# A nanobody against an SMI1/KNR4 family protein

A phenylalanine in one loop of the target, an SMI1/KNR4 family protein from Pseudomonadota, lay where two loops of the starting nanobody met. All structures and binding outcomes here were computational predictions, and none was measured by experiment.

Target sequence: MEGGRDGQFWCKGARNAAQTPRFHHRKPGMTKPYLYDASILPKDFTLPKSYVELALSQNQPDLSPWELLFLDVPRSSSYYGAMLQRYPDKPLVPFAIANDESGLFNDGYVVLACFDGNDKSGNPTIYYHDYGSDQHVHWSDRYCIPNFDEWLRVEGEESARYKASRAEDDSI

Starting nanobody: EVQLVESGGGLVQAGESLRLSCAASGSTSRILTMGWYRQPPGKQREGVAAIGLYGRTEYAESVKGRFAISKANAKNTVYLQMNSLRPEDTAVYYCKVSTYSASYWGQGTQVTVSS

Numbering runs sequentially along each chain, without an antibody numbering scheme. That phenylalanine, the target's F105, touched the binder's L53 and Y54 in CDR2 and Y100 in CDR3. Every swap was made in the binder, and each mutant was built from and compared with the current lead, initially the starting nanobody.

## CDR3 and the neighbouring loops

A102→K, in CDR3, ranked about level with the current lead and was not kept. Alanine had grazed the target's V137 and D141, and lysine rested against V137. The binder's framework gained contacts with the target's Q8, but a salt bridge to D6 and hydrogen bonds to S133 and D141 disappeared, perhaps cancelling the gain.

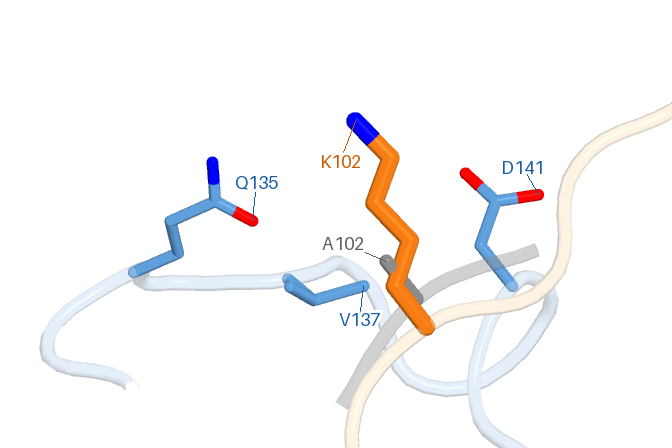
A102→K near the target's Q135, V137 and D141, with the old side chain gray, the new one orange and target residues blue. The close-ups each come from a single predicted structure, whose polar contacts are dashed; some don't hold up in repeat predictions, and the text doesn't count them.

A mutant combining S29→A in CDR1, Y54→M in CDR2 and S101→L in CDR3 was expected to be a weaker binder. Alanine could not keep serine's hydrogen bond to the target's D107. Methionine held on to the target's E158 and Y162 but lost F105 and R161, which the broad tyrosine ring had covered. Leucine traded a hydrogen bond to the target's S133 for packing against S133 and R142. Any of these losses could have mattered.

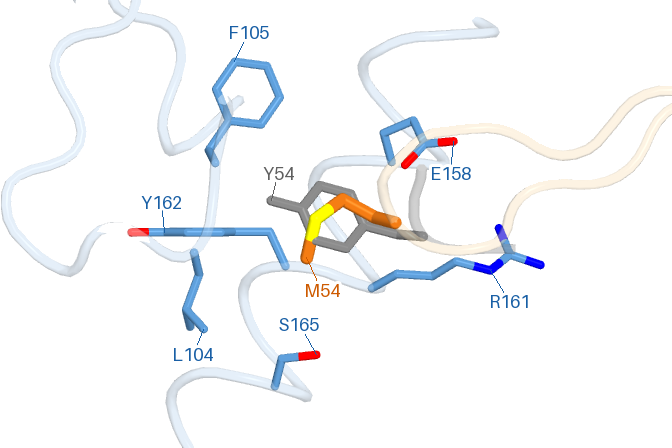
Y54→M with the target's L104, F105, E158, R161, Y162 and S165.

G55→F in CDR2, with S101→D and S103→E in CDR3, ranked far worse. The complex could not be modelled reliably, so the cause remained uncertain. A bulky ring may have crowded the target's E158 and R161, and the new acids replaced serines that had hydrogen-bonded to its S133 and the backbone of its acidic D141.

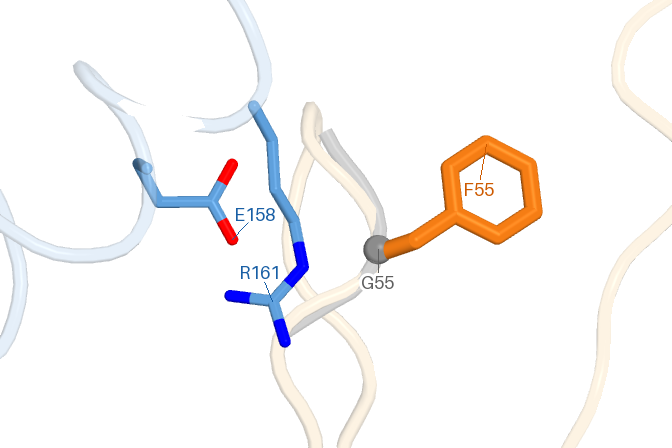
G55→F, laid onto the earlier design's pose, beside the target's E158 and R161.

Y100→W on its own underperformed in silico. Tyrosine had nestled among the target's W66, F105, N106, V111, Y128 and Y143, a largely aromatic pocket. The binder shifted, tryptophan found no lasting contact, and R30 in CDR1 lost the target's N106 and D107. In this background, the larger ring apparently could not be seated.

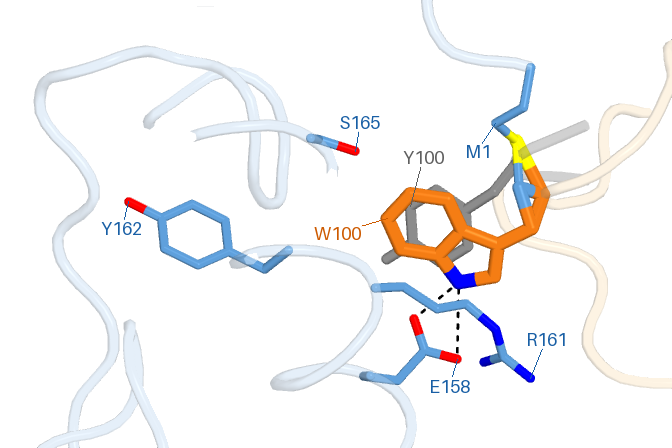
Y100→W, with the old binder laid onto the new pose and the target's M1, E158, R161, Y162 and S165 drawn.

## CDR2 and the helical face

Together, L53→F and E58→D in CDR2 and S103→I were expected to reduce affinity sharply. No dependable pose emerged. The binder's E58 had lain against the target's F9 and W10 and formed a salt bridge with R153, which the shorter aspartate might struggle to reach. The bulkier residues beside the target's F105 and D141 were also possible causes.

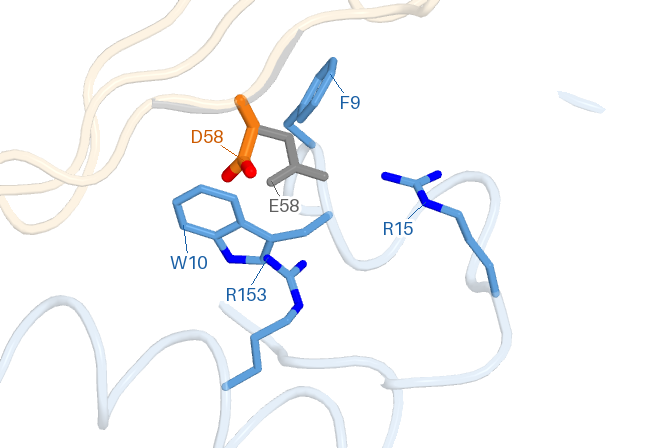
E58→D, laid onto the earlier design's pose, with the target's F9, W10, R15 and R153.

The mutant carrying Y54→R, R56→H and A102→P ranked worse. The binder's R56, in CDR2, had stretched along the target's V154, E157 and E158, forming a salt bridge with E157, whereas histidine only brushed W10. The new R54 took over that bridge, but gave up the target's F105 and Y162 and brought its positive charge close to R161. Proline lay against the target's S133 and Q135. Losing aromatic packing at position 54 was a plausible cost.

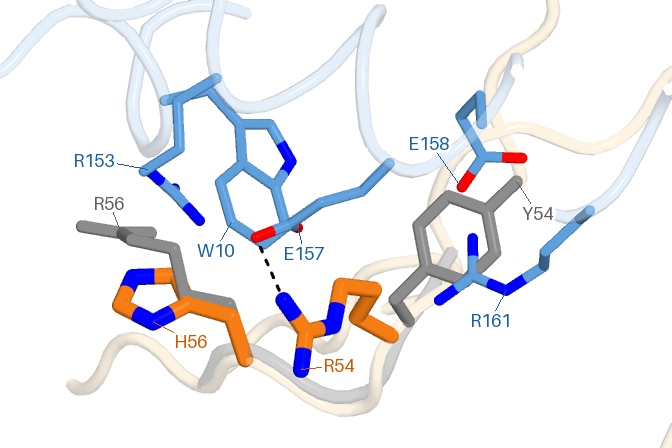
Y54→R and R56→H, with the old binder laid onto the new pose, near the target's W10, R153, E157, E158 and R161.

G52→R in CDR2, Y54→F and Y100→L gave what was expected to be a weaker binder. It docked differently: arginine paired with the target's D100 and D130, phenylalanine moved to the region around Y128, and leucine lay by P65 and W66. With the whole interface rearranged, this mutant said little about each residue's fit at its original site.

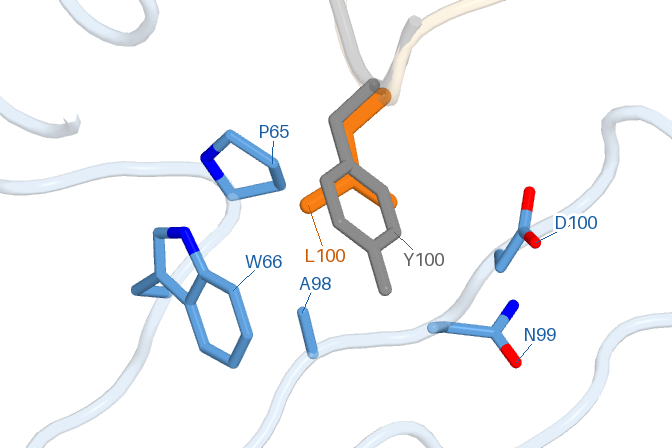
Y100→L, with the old binder laid onto the new pose, beside the target's P65, W66, A98, N99 and D100.

## The aromatic patches

T33→M in CDR1, combined with Y54→F and Y100→W, outperformed the starting nanobody in silico and became the current lead. Tryptophan now occupied the pocket, keeping tyrosine's partners and adding the target's D130. Phenylalanine kept the old contacts at position 54 and added the target's L104 and S165, while methionine retained W10 but released Y143. The wider packing may have outweighed the loss of hydrogen bonds from the binder's S101 and S103. Since tryptophan alone had ranked worse, its value evidently depended on the accompanying swaps.

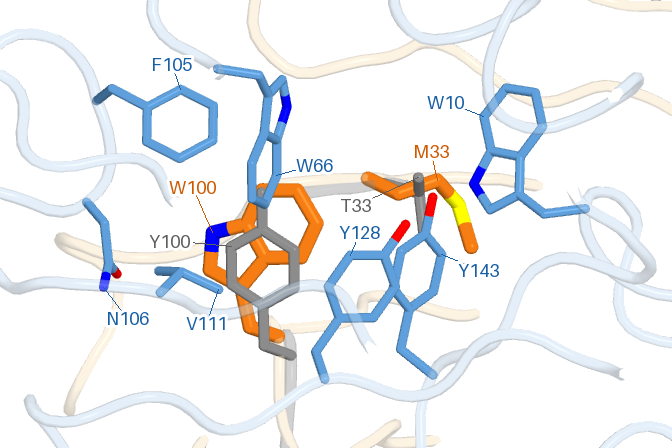
Y100→W and T33→M with the target's W10, W66, F105, N106, V111, Y128 and Y143.

## Around the target's E158 and V137

G52→T with A102→K was expected to leave affinity about unchanged, and the current lead stayed. Threonine touched and hydrogen-bonded to the target's E158, but the binder's R56 lost its own hold on that residue, suggesting an even exchange. Lysine met the target's V137, as alanine had.

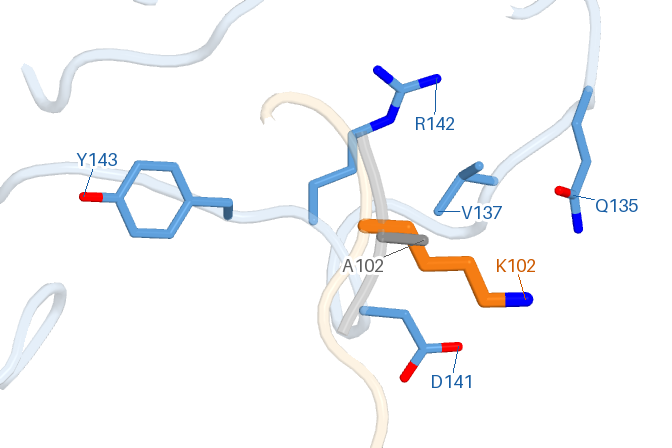
A102→K among the target's Q135, V137, D141, R142 and Y143.

G52→L, R56→K and S101→T together also ranked about the same and were not kept. Leucine reached the target's W10 and E158, lysine preserved the salt bridge to E157, and threonine hydrogen-bonded to the backbone of Q135. Against these, the binder's R30 lost the target's D107, and the framework's Y37 lost a hydrogen bond to the backbone of the target's F9.

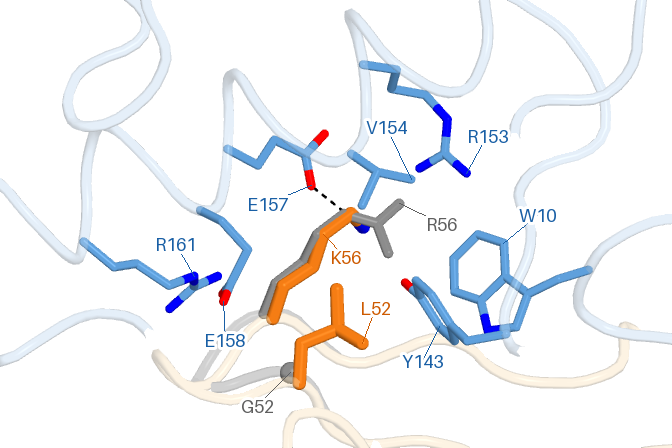
R56→K and G52→L with the target's W10, Y143, R153, V154, E157, E158 and R161.

R56→H alone performed on a par with the current lead in silico and was set aside. Histidine gave up the salt bridge to the target's E157, but also removed a positive charge from beside R153. The backbone of the binder's L53 and G55 gained hydrogen bonds to the target's E158. The salt bridge therefore appeared dispensable in this setting.

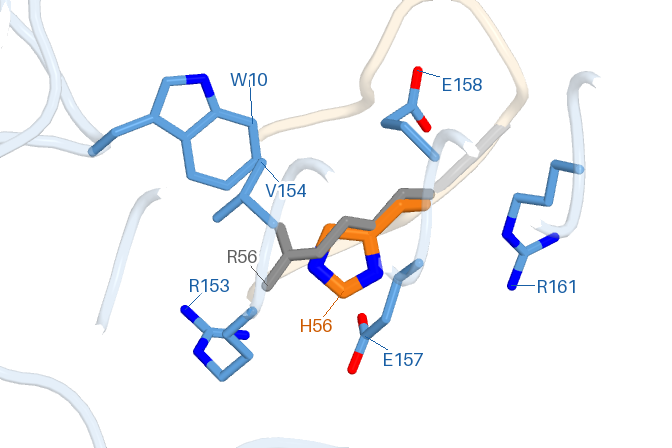
R56→H beside the target's W10, R153, V154, E157, E158 and R161.

The combination of G52→T, F54→Y and A102→K was expected to be a much weaker binder. The threonine and lysine together had been neutral, which pointed to the restored tyrosine. Its ring kept the target's E158 and R161 but lost L104, F105, Y162 and S165, and the binder's Y37 came away from the target's F9. The added hydroxyl may have fitted this partly hydrophobic patch poorly here, although tyrosine had been accommodated in the starting nanobody.

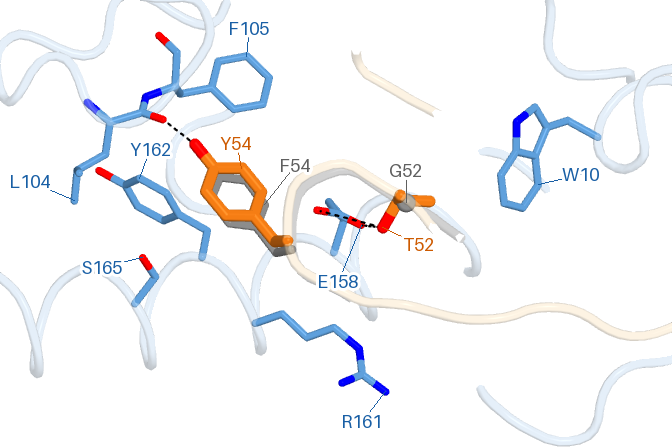
F54→Y and G52→T with the target's W10, L104, F105, E158, R161, Y162 and S165.

A102→K alone, now in the background of M33, F54 and W100, ranked better and was carried forward. Lysine still touched only the target's V137, and the new salt bridge lay elsewhere, between the binder's E61 and the target's R15. A positive charge might suit the nearby D141 of the target, but the local contacts did not explain the gain.

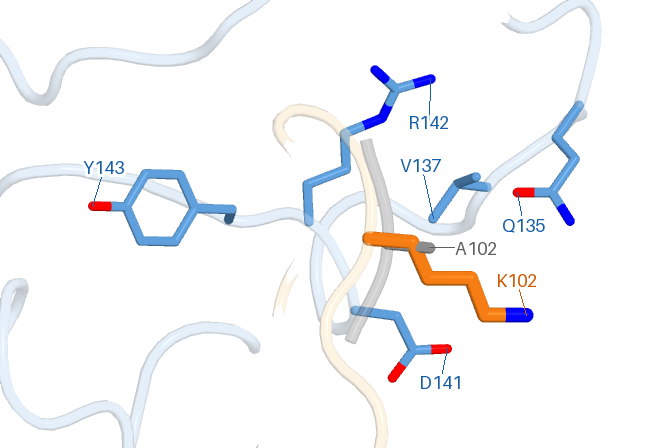
A102→K near the target's Q135, V137, D141, R142 and Y143.

G52→Y paired with R56→H was expected to enhance affinity, and this mutant became the current lead. Where glycine had scarcely met the target, tyrosine lay against V154 and E158. Histidine spanned the target's V154, E157, E158 and R161, and the backbone hydrogen bonds from the binder's L53 and G55 to E158 returned, though the salt bridges to E157 and R15 were lost. Histidine alone had been neutral in an earlier background, so the tyrosine, or the pairing, probably helped by covering more of the helix.

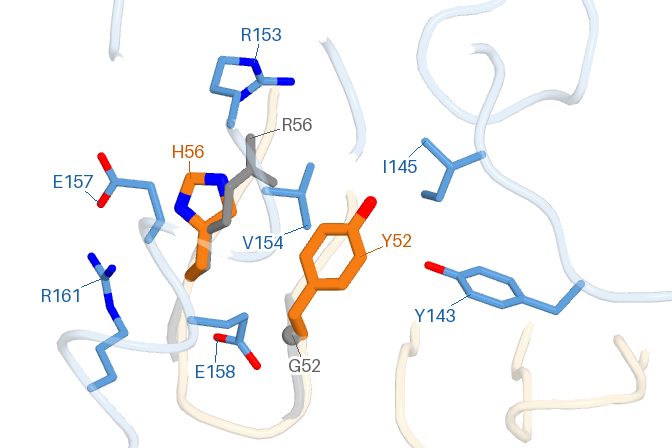
R56→H and G52→Y with the target's Y143, I145, R153, V154, E157, E158 and R161.

## The flanks of the interface

S101→T with Y104→R, both in CDR3, underperformed in silico. Threonine, like serine, only skimmed the target around D130 and Y143, and neither residue at position 104 made a lasting contact. The binder's R30 lost the target's D107, but the contacts offered no clear explanation.

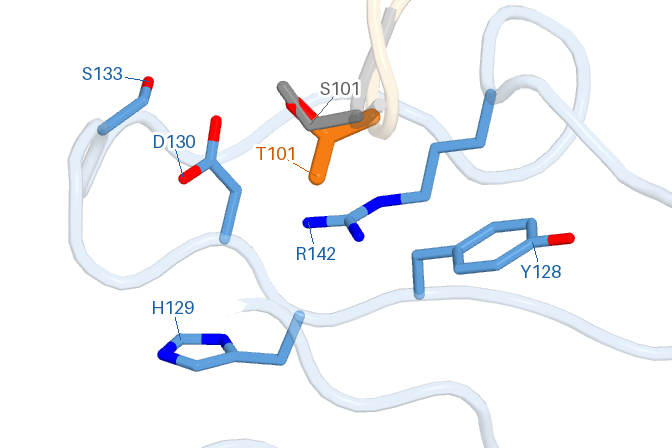
S101→T beside the target's Y128, H129, D130, S133 and R142.

Y59→Q in CDR2 and S98→M in CDR3 ranked far worse as a pair. Glutamine lost a faint contact with the target's F9, and methionine touched Y143 as serine had. The binder's R30 and H56 released the target's D107 and R161, respectively. These modest changes hardly accounted for so large a drop, which may have reflected disturbed loop shapes.

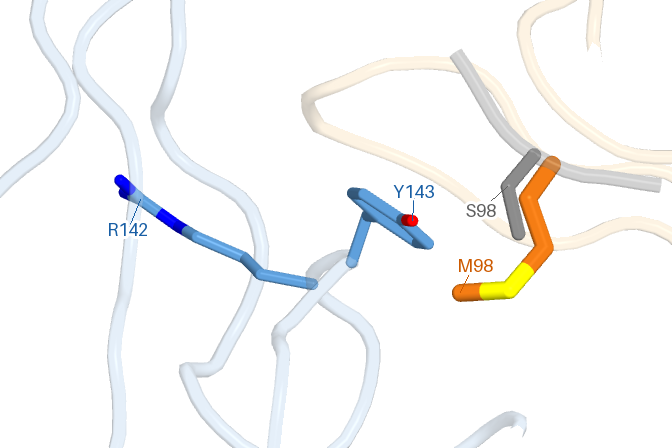
S98→M next to the target's R142 and Y143.

F54→P, S101→P and S103→A were expected to reduce affinity greatly, and the mutant could not be placed with confidence. Proline removed the ring that had covered the target's L104, F105 and Y162. It also restricts the backbone and lacks an amide hydrogen, so it could have distorted either loop. The binder's S103 had bonded to the target's D141 through backbone atoms, which alanine could in principle still do.

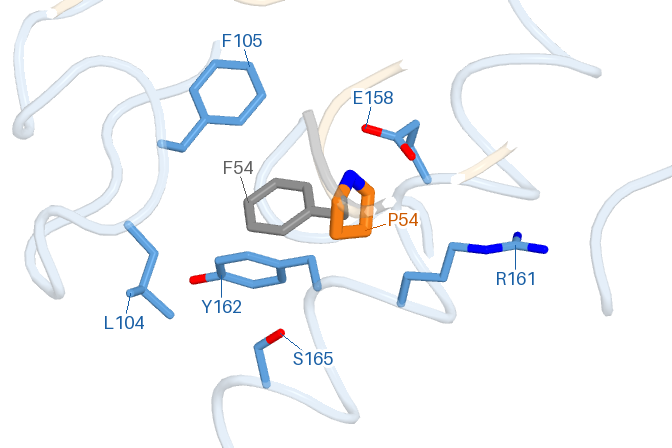
F54→P, laid onto the earlier design's pose, with the target's L104, F105, E158, R161, Y162 and S165.

## What the target wants from a binder

The best design carried T33→M, G52→Y, Y54→F, R56→H, Y100→W and A102→K. It ranked far better than the starting nanobody, and its interface was predicted with confidence.

Final nanobody: EVQLVESGGGLVQAGESLRLSCAASGSTSRILMMGWYRQPPGKQREGVAAIYLFGHTEYAESVKGRFAISKANAKNTVYLQMNSLRPEDTAVYYCKVSTWSKSYWGQGTQVTVSS

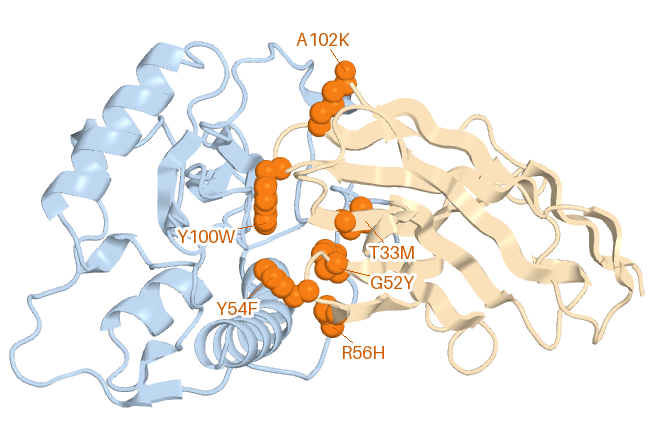
The whole final complex, with the target pale blue, the binder pale orange and side chains that differ from the start as orange spheres.

The predictions favored aromatic side chains on both sides of the target's F105. At binder position 54, phenylalanine suited the patch formed with the target's L104 and Y162. At position 100, tryptophan filled the pocket lined by the target's W66, V111, Y128 and Y143, but only in the company of the binder's M33 and F54. Along the target's helix, the models favored the binder's Y52 and H56 covering V154 and E158, with the CDR2 backbone hydrogen-bonded to E158.

Supporting salt bridges appeared in both the starting and final designs: the binder's R30 paired with the target's D130, and the binder's E58 with the target's R153. Lysine at 102 helped in one background. Mutants with non-aromatic residues at 54, leucine at 100, or acids or proline in CDR3 all ranked worse, though always with other swaps present. The predictions argued for avoiding those changes, for keeping the hydroxyl off F54, and for judging each swap together with its neighbours.